# Reading a Nanobody Interface, One Variant at a Time

The target is Immunity protein 53 from an unclassified Pelosinus.

Target sequence: MNVIKLLEEWYISNCEGDWEHDWNVKIQSVDMLGWLISINLVDTRVDGKEFPVYKVERSVDDWVHCKVENSIFNGSGGAGNLEEILIVFITWLVKVDKNFRKKK

Starting nanobody, numbered sequentially along the chain: QVQLVESGGGLVRPGGSLRLSCAASGSIFKFMEMGWYRQAPGKQRELVARIFYVGWTDYADSVKGRFTISRDNAKNAVYLQMNSLKPEDTAVYYCNAVDILDLDKEYWGQGTQVTVSS

The predicted pose of the binder on its target:
């Protein structure tokens, strides 16, 4: 399974019940050849859970920075780092969301 | 296939220290969660500590402050520094690895015995 399918599964699982919030996932390319990702966490199972800031710089073009502030996951990275940003988010879900990735 | 080989177990007095090592070889997945479980005679296997590729960790309450897990991604190795050992820590310790993108890809080592006794 890939990271996109895992993000889809997580999104769907948060839509159970009367969940009608302004929940959104935004993925944007930016003029400086990079990516910005924001995910609204309000009223999700992970809202309020600790997120250890993740910051890696391997080169000017290869970097990832992820944090959670004000119930929003904010990830950014270089042009080749979209998947890694999403992997960081999914890793956090595996760590803190006990209902995510149940074995079949 | 991933193979996990543990080392570093042994006999130690209460209050002593041991360092367990686990080396992974074979078809290594970049985003593996790695960790240590233990099983004492007559008890269920329990999580001791886990560490994610990104460096984040979780510990069982019974070992917090005494055990430290770490990993070397370049060597595909994980380590467990066990300090202030107690008789209750006596168990077989198993290295574990799981692909966070595919939980059916889970691997176990053969185990290494840790005995804490006077």
């Amino acid at each position: 399974m890939n990271v996109i399918k895992l993000l889809e599964e997580w999104y769907i699982s948060n839509c159970e019940g009367d969940w009608e919030h302004d929940w959104n996932v935004k993925i944007q390319s930016v003029d400086m050849l990079g990516w910005l990702i924001s995910i609204n966490l309000v009223d999700t199972r992970v809202d309020g859970k600790e997120f250890p800031v993740y910051k890696v710089e391997r080169s000017v073009d290869d970097w990832v920075h992820c944090k959670v502030e004000n119930s929003i996951f904010n990830g950014s990275g270089g042009a080749g780092n979209l998947e890694e940003i999403l992997i960081v988010f999914i890793t956090w879900l595996v760590k803190v969301d006990k209902n995510f990735r149940k074995k079949k | 296939q991933v193979q996990l080989v543990e080392s570093g177990g042994g006999l130690v007095r209460p209050g002593g220290s041991l360092r367990l090592s686990c080396a992974a070889s074979g078809s290594i997945f970049k985003f593996m969660e790695m960790g240590w479980y233990r099983q004492a005679p007559g008890k269920q296997r329990e999580l001791v500590a886990r560490i994610f590729y990104v460096g984040w960790t979780d510990y069982a309450d019974s070992v917090k402050g005494r055990f430290t897990i770490s990993r070397d991604n370049a060597k595909n190795a994980v380590y467990l520094q066990m300090n202030s050992l107690k008789p209750e820590d006596t168990a077989v310790y198993y290295c574990n690895a799981v692909d966070i993108l595919d939980l059916d890809k889970e691997y176990w080592g053969q185990g290494t015995q840790v005995t804490v006794s006077s």

Every structure and binding outcome described here comes from a computer model's prediction, not from a laboratory measurement.

## 1. D58W/I100V/L103M/E106V

What happens when D58 in CDR2 and I100, L103 and E106 in CDR3 are replaced by W, V, M and V?

Prediction: the modelled interaction gets far weaker, and the starting design remains the current lead. In that design, D58 and E106 form salt bridges with target K95 and K103, I100 packs against target T91, and L103 rests on target R101 and K103. The variant has no reliable placement on the target. A likely factor is the loss of two acidic groups that face lysines, though the four substitutions cannot be separated.

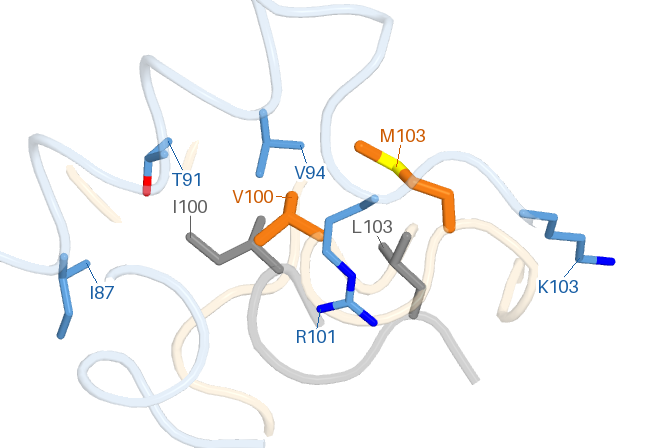
Close-up of I100V and L103M, with the old side chains gray, the new ones orange, and target residues I87, T91, V94, R101 and K103 blue. Dashes in these pictures mark polar contacts in a single prediction; some don't hold up in repeat predictions, and the text doesn't count them.

## 2. I28F/M32L/W56F/V98I

How does the interface respond to I28F and M32L in CDR1, W56F in CDR2 and V98I in CDR3?

Prediction: the modelled interaction gets far weaker, so the current lead is unchanged. Only W56 has steady target contacts beforehand, covering F51, P52, V88, T91, W92 and K95. With the variant, the model finds no dependable pose. Phenylalanine is aromatic but smaller than tryptophan, which may leave that broad surface less well covered. The other three substitutions could also contribute.

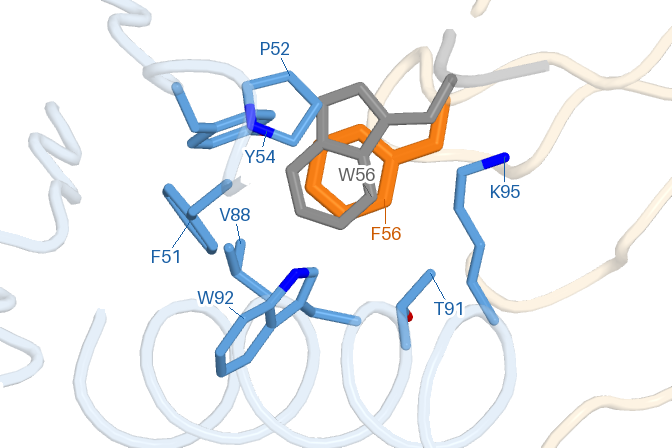
Close-up of W56F with target residues F51, P52, Y54, V88, T91, W92 and K95.

## 3. Y53P/E106D

What if Y53 in CDR2 becomes proline and E106 in CDR3 becomes aspartate?

Prediction: the modelled interaction gets stronger, and this variant becomes the current lead. Y53 has no steady target contact before, while P53 lightly meets target T91. The shorter D106 gives up the salt bridge that E106 made with target K103. Elsewhere, V54 gains packing on target V88 and T91, and L103 gains V94, while F52 loses V94 and T57 loses its backbone H-bond to K95. The added nonpolar packing may outweigh the lost polar contacts, but neither substitution can be credited alone.

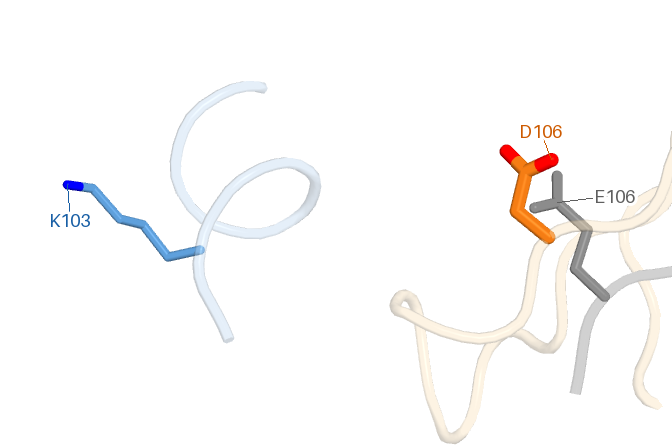
Close-up of E106D with target residue K103.

## 4. R50Y/P53N

Both positions lie in CDR2. What does the model make of tyrosine at 50 and asparagine at 53?

Prediction: the modelled interaction gets far weaker, and the current lead stays in place. R50 sits near target R101, a pairing of like charges, yet Y50 finds no steady contact to replace it. N53 does gain an H-bond to target T91. Meanwhile, E33 loses its salt bridge with target R101 and L103 loses its packing on F100. Those losses may matter more than the new H-bond, although the contacts do not settle which substitution causes them.

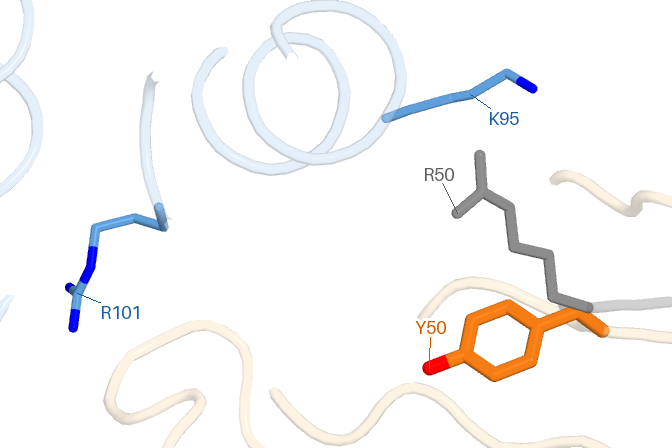
Close-up of R50Y with target residues K95 and R101.

## 5. E33D/T57D

E33 lies in CDR1 and T57 in CDR2. What follows if both become aspartate?

Prediction: the modelled interaction gets far weaker, leaving the current lead as it was. E33 begins with a salt bridge to target R101, which D33 does not keep. T57 only grazes target K95, and D57 has no steady contact at all. L103 also lets go of target F100. Aspartate has the same charge as glutamate but is shorter, which may explain the lost salt bridge at position 33.

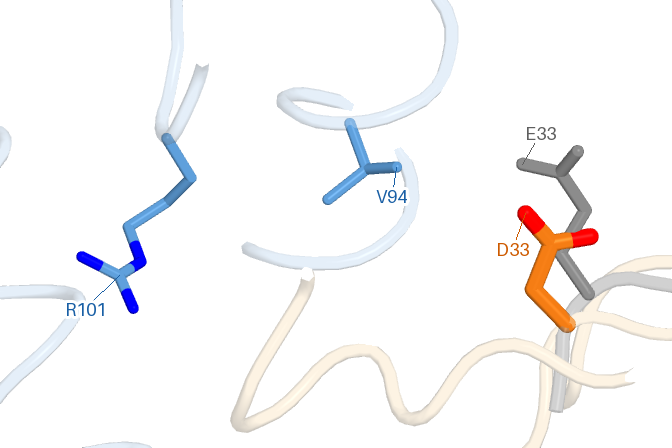
Close-up of E33D with target residues V94 and R101.

## 6. I28D/F31Y

Two CDR1 residues change here: I28 to aspartate and F31 to tyrosine. Where does that leave the interface?

Prediction: the modelled interaction gets stronger, and the variant becomes the current lead. Position 28 has no steady target contact before or after. At position 31, both the old phenylalanine and the new tyrosine pack on target I87. Tyrosine keeps the aromatic ring and adds a polar hydroxyl, which may suit this edge of the target, but the listed contacts do not explain the gain.

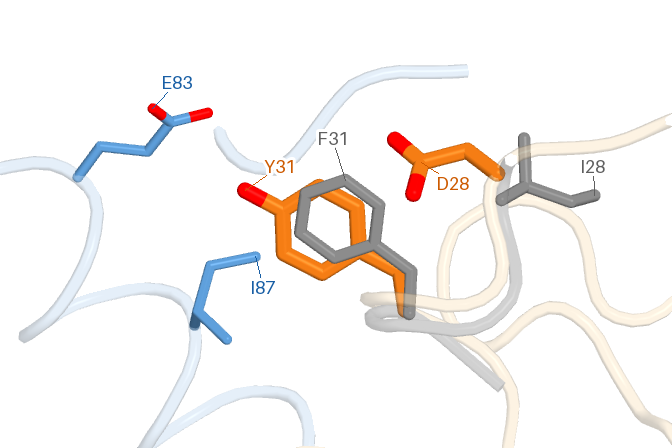
Close-up of F31Y and I28D with target residues E83 and I87.

## 7. D58E/L101I

Can glutamate stand in for D58 in CDR2 while isoleucine stands in for L101 in CDR3?

Prediction: the modelled interaction gets far weaker, and the current lead holds. E58 keeps the salt bridge with target K95. L101 packs on target V3, L6 and I87; I101 keeps V3 and L6, adds M1 and N2, and loses I87. K30 even gains a salt bridge with target E83, and V54 gains I87, while I100 loses V94. These contacts do not account for so large a drop.

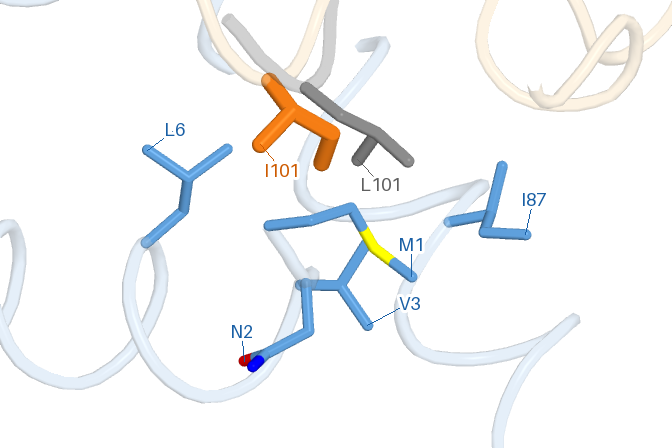
Close-up of L101I with target residues M1, N2, V3, L6 and I87.

## 8. M32L/F52T/D99S/L103I

What is the combined effect of M32L in CDR1, F52T in CDR2, and D99S and L103I in CDR3?

Prediction: the modelled interaction gets stronger, and this variant becomes the current lead. Positions 32 and 99 lack steady target contacts throughout. T52 keeps F52's packing on target T91 but not on K95, and I103 keeps V94 and R101 but not F100. E33 loses its salt bridge with target R101, and W56 loses Y54. In exchange, K30 pairs with target E83 and packs on I87, while Y31 packs on E83. The new opposite-charge pairing may help, but no single substitution earns the credit.

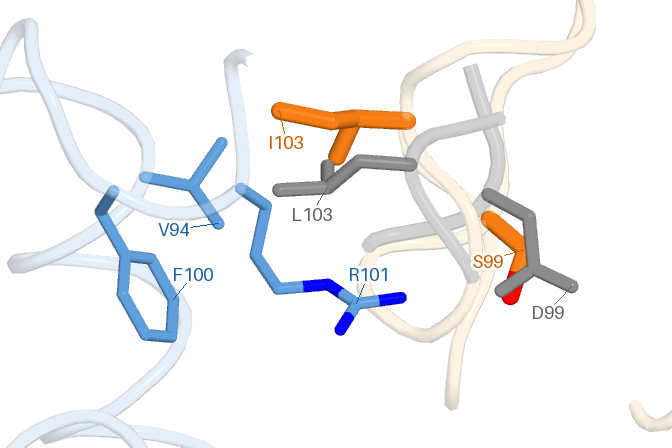
Close-up of L103I and D99S with target residues V94, F100 and R101.

## 9. V54I/W56Q/I103V/D104W

How do V54I and W56Q in CDR2 fare alongside I103V and D104W in CDR3?

Prediction: the modelled interaction gets weaker, and the current lead stays. I54 keeps target Y54, V88 and T91 but loses I87. W56 packs on F51, P52, V88, T91 and W92, whereas Q56 only grazes P52 and T91. V103 keeps V94 and drops R101. W104 gains packing on target R101, K102 and K103, plus an H-bond to the backbone of R101. Replacing a large aromatic side chain with polar glutamine may cost more than W104 returns.

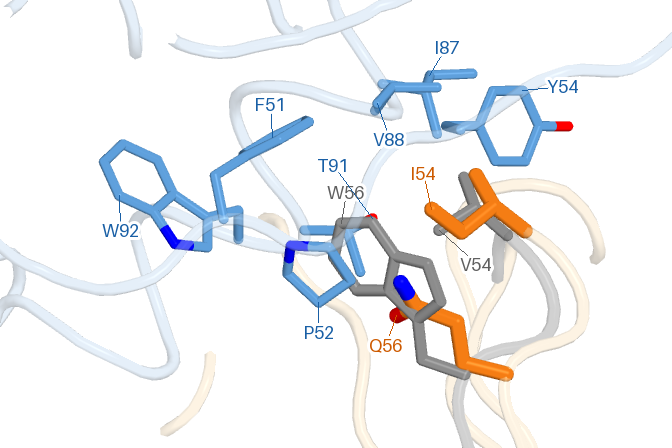
Close-up of V54I and W56Q with target residues F51, P52, Y54, I87, V88, T91 and W92.

## 10. T52D/I103V

Would aspartate at position 52 in CDR2 and valine at 103 in CDR3 change the outcome?

Prediction: the modelled interaction gets weaker, so the current lead is kept. D52 retains packing on target T91 and adds both packing and a salt bridge with K95. V103 holds on to R101 but loses V94, and W56 loses V88. Valine is smaller than isoleucine, so reduced nonpolar contact may offset the new salt bridge.

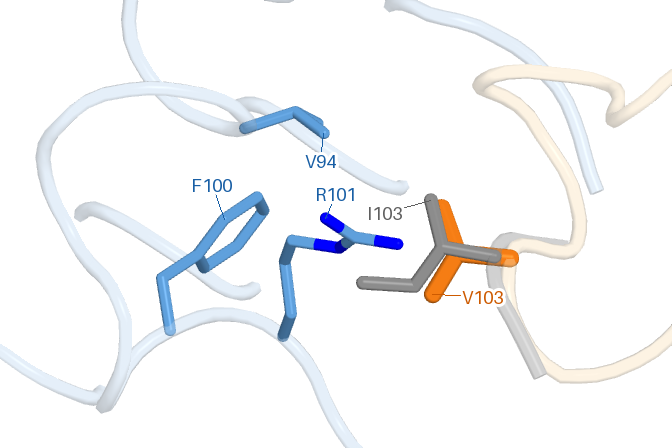
Close-up of I103V with target residues V94, F100 and R101.

## 11. Y31W/L101V

What does the model predict for tryptophan at CDR1 position 31 with valine at CDR3 position 101?

Prediction: the modelled interaction gets far weaker, and the current lead does not change. Y31 has an H-bond to target E83 and packs on E83 and I87. W31 keeps I87 and reaches V3 and L6, but loses E83. L101 packs on target N2; V101 instead packs on L6 and makes a backbone H-bond to R101. I100 loses I90. Losing the polar contact with E83 may contribute, despite the added packing.

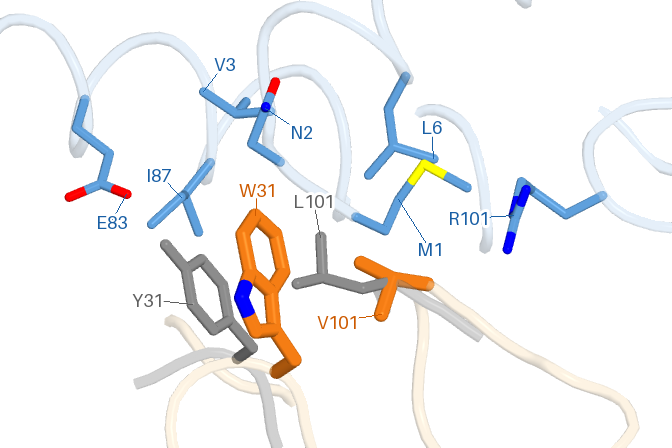
Close-up of L101V and Y31W with target residues M1, N2, V3, L6, E83, I87 and R101.

## 12. L101R/D104E

Both residues belong to CDR3. What if L101 becomes arginine and D104 becomes glutamate?

Prediction: the modelled interaction gets far weaker, and the current lead remains. L101 packs on target N2, while R101 of the binder shifts to target M1. D104 lightly meets target R101, K103 and K104; E104 lightly meets only K103. Adding a positive charge near a target tail rich in arginine and lysine may be unfavorable, though D104E could also play a part.

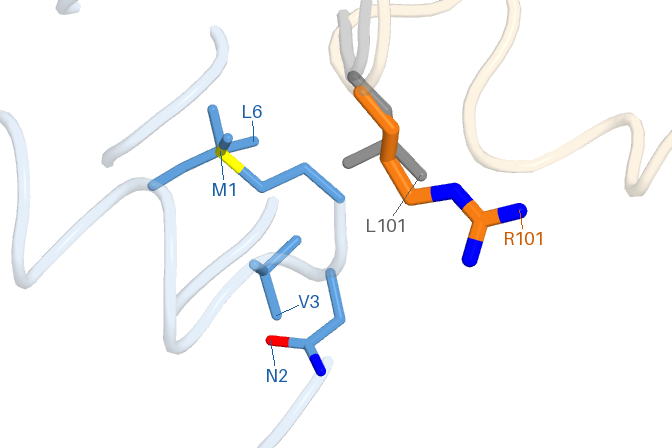
Close-up of L101R with target residues M1, N2, V3 and L6.

## 13. W56L/I100L

How does the model judge leucine at both position 56 in CDR2 and position 100 in CDR3?

Prediction: the modelled interaction gets far weaker, leaving the current lead in place. W56 packs on target F51, P52, V88, T91 and W92, and L56 has no steady contact with any of them. I100 packs on target I90, while L100 moves to T91 and V94. Leucine is nonpolar but lacks tryptophan's large aromatic surface, a plausible reason for the loss at position 56.

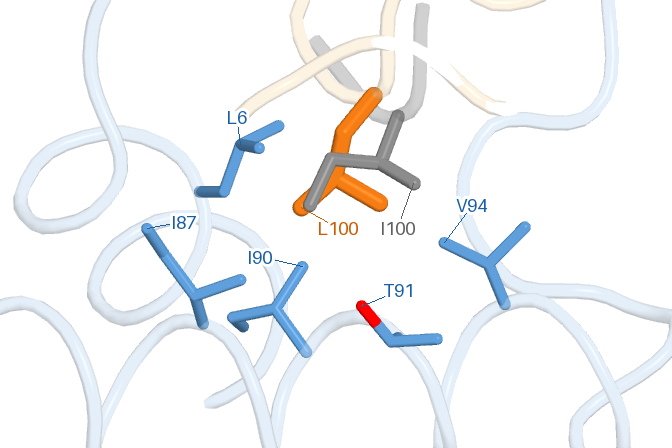
Close-up of I100L with target residues L6, I87, I90, T91 and V94.

## 14. I100L/D104G

What if the same I100L substitution is paired with D104G, also in CDR3?

Prediction: the modelled interaction gets weaker, and the current lead stands. L100 again trades target I90 for T91 and V94. G104 loses the light contacts with target R101, K103 and K104, and Y31 no longer packs on E83. Removing an acidic side chain near basic target residues may hurt. The drop is smaller than with W56L/I100L, which hints that W56L weighs heavily there, but the differing partners prevent a clean comparison.

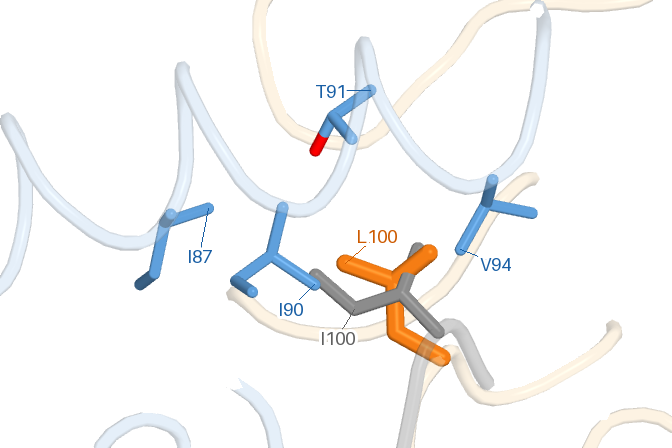
Close-up of I100L with target residues I87, I90, T91 and V94.

## 15. K30M/Y31I/I100T/D104E

What results from K30M and Y31I in CDR1 combined with I100T and D104E in CDR3?

Prediction: the modelled interaction gets far weaker, and the current lead is retained. M30 still packs on target I87 and adds E84, but loses K30's salt bridge with E83. I31 loses every steady contact, including Y31's H-bond to E83. T100 only skims target L6, I90 and T91, while E104 packs on K103. V54, W56 and I103 each lose a contact as well. Swapping charged and polar groups for nonpolar ones beside E83 may be costly.

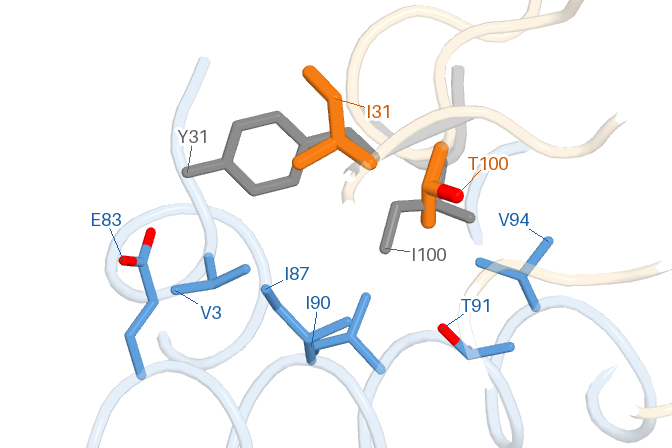
Close-up of I100T and Y31I with target residues V3, E83, I87, I90, T91 and V94.

## 16. Y31D/I100S/L101Y/I103V

Can the interface accommodate Y31D in CDR1 together with I100S, L101Y and I103V in CDR3?

Prediction: the modelled interaction gets far weaker, so the current lead is unchanged. Y31 bonds to and packs on target E83 while also covering I87; I100 packs on I90, L101 on N2, and I103 on V94 and R101. The variant yields no trustworthy pose in which to trace replacements. Aspartate lacks tyrosine's aromatic ring, and serine is small and polar, so lost nonpolar contact is a reasonable suspicion.

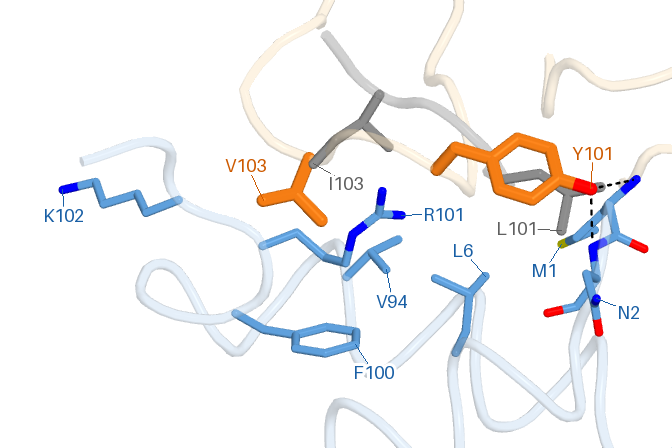
Close-up of L101Y and I103V with target residues M1, N2, L6, V94, F100, R101 and K102.

## 17. Y31K/W56Y/L101V/D104G

What becomes of the complex with Y31K in CDR1, W56Y in CDR2, and L101V and D104G in CDR3?

Prediction: the modelled interaction gets far weaker, and the current lead persists. Before the change, Y31 engages target E83 and I87, W56 covers F51, P52, V88, T91 and W92, L101 packs on N2, and D104 lightly meets the basic tail. Afterwards the model cannot place the binder with confidence. Tyrosine has a smaller aromatic surface than tryptophan, which may matter at position 56, but the bundle does not isolate it.

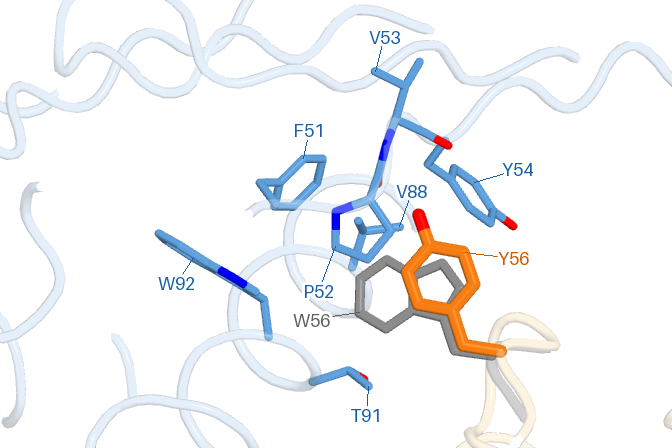
Close-up of W56Y, with the variant laid onto the earlier design's pose, and target residues F51, P52, V53, Y54, V88, T91 and W92.

## 18. W56I/D104Q

What if W56 in CDR2 becomes isoleucine and D104 in CDR3 becomes glutamine?

Prediction: the modelled interaction gets far weaker, and the current lead stays put. I56 makes no steady contact with the target surface that W56 covers. Q104, by contrast, gains H-bonds to the backbone of target R101 and K102 and packs on K102. Isoleucine's smaller, nonaromatic side chain may be unable to replace tryptophan, with the new contacts at 104 too little to compensate.

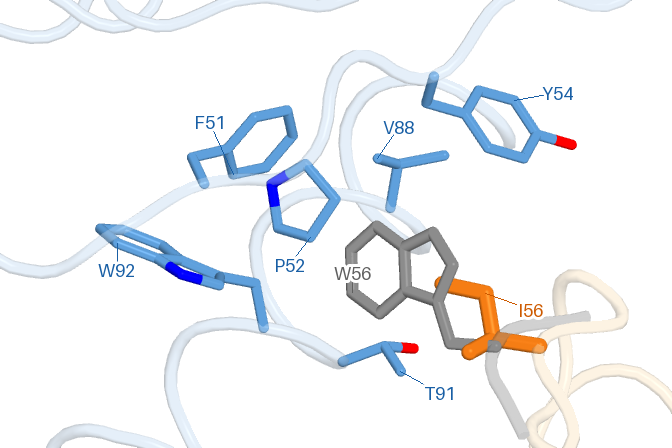
Close-up of W56I with target residues F51, P52, Y54, V88, T91 and W92.

## 19. T52L/I100G

How does the design respond to leucine at CDR2 position 52 and glycine at CDR3 position 100?

Prediction: the modelled interaction gets far weaker, and the current lead is not replaced. T52 packs on target T91, and I100 packs on I90. No reliable pose emerges for the variant, so the fate of those contacts is unclear. Glycine has no side chain to supply I100's nonpolar packing, which may contribute, but T52L cannot be ruled out.

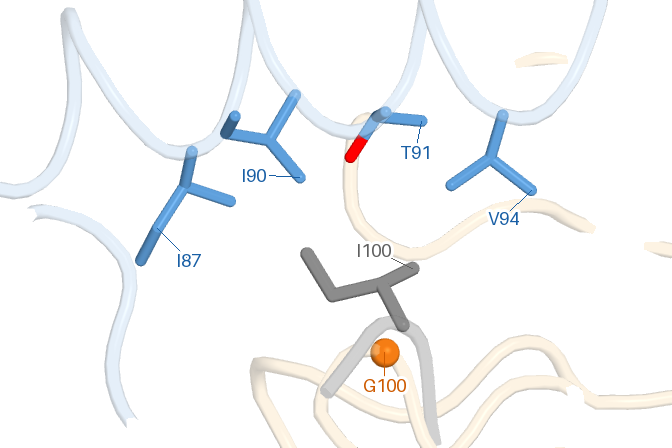
Close-up of I100G, with the variant laid onto the earlier design's pose, and target residues I87, I90, T91 and V94.

## The overall best

The overall best is M32L/F52T/D99S/L103I, which also carries Y53P/E106D and I28D/F31Y from the earlier leads. Its modelled interaction is far stronger than that of the starting design, and its predicted interface is confident.

Final sequence: QVQLVESGGGLVRPGGSLRLSCAASGSDFKYLEMGWYRQAPGKQRELVARITPVGWTDYADSVKGRFTISRDNAKNAVYLQMNSLKPEDTAVYYCNAVSILDIDKDYWGQGTQVTVSS

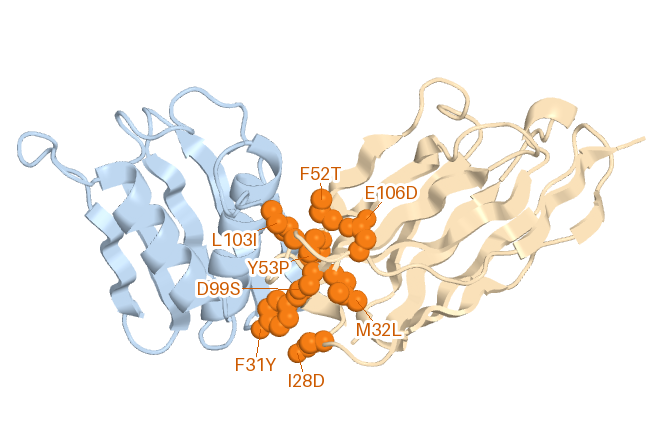
The whole final complex, with the target pale blue, the binder pale orange, and side chains that differ from the start shown as orange spheres.

## What this target wants from a binder

The predictions favor a large aromatic side chain at position 56, where W56 spans target F51, P52, V88, T91 and W92. Phenylalanine, tyrosine, leucine, isoleucine and glutamine all appear in weaker variants, though always with other substitutions.

At position 31, they favor tyrosine, which combines packing on target I87 with a polar contact to E83. Tryptophan, isoleucine, aspartate and lysine all accompany large losses. Nearby, K30 offers a positive charge to E83, and the one variant that removes it is far weaker.

Along the target's helix, the predictions favor nonpolar side chains: V54 against I87, V88 and T91, I100 against I90, and I103 against V94. Small or polar replacements at 100 are best avoided, and even valine or leucine there brings no gain. Leucine at 101 also outlasts every alternative tried, again only in combinations. Position 52 seems to suit a modest threonine; neither leucine nor a salt-bridging aspartate improves on it.

Near the basic tail, retaining D104 looks prudent, while adding positive charge is a doubtful choice. Yet salt bridges are no guarantee: the lead improves while losing those of E106 and E33. The broader lesson is to protect the aromatic and nonpolar core first, then treat charge pairing as support.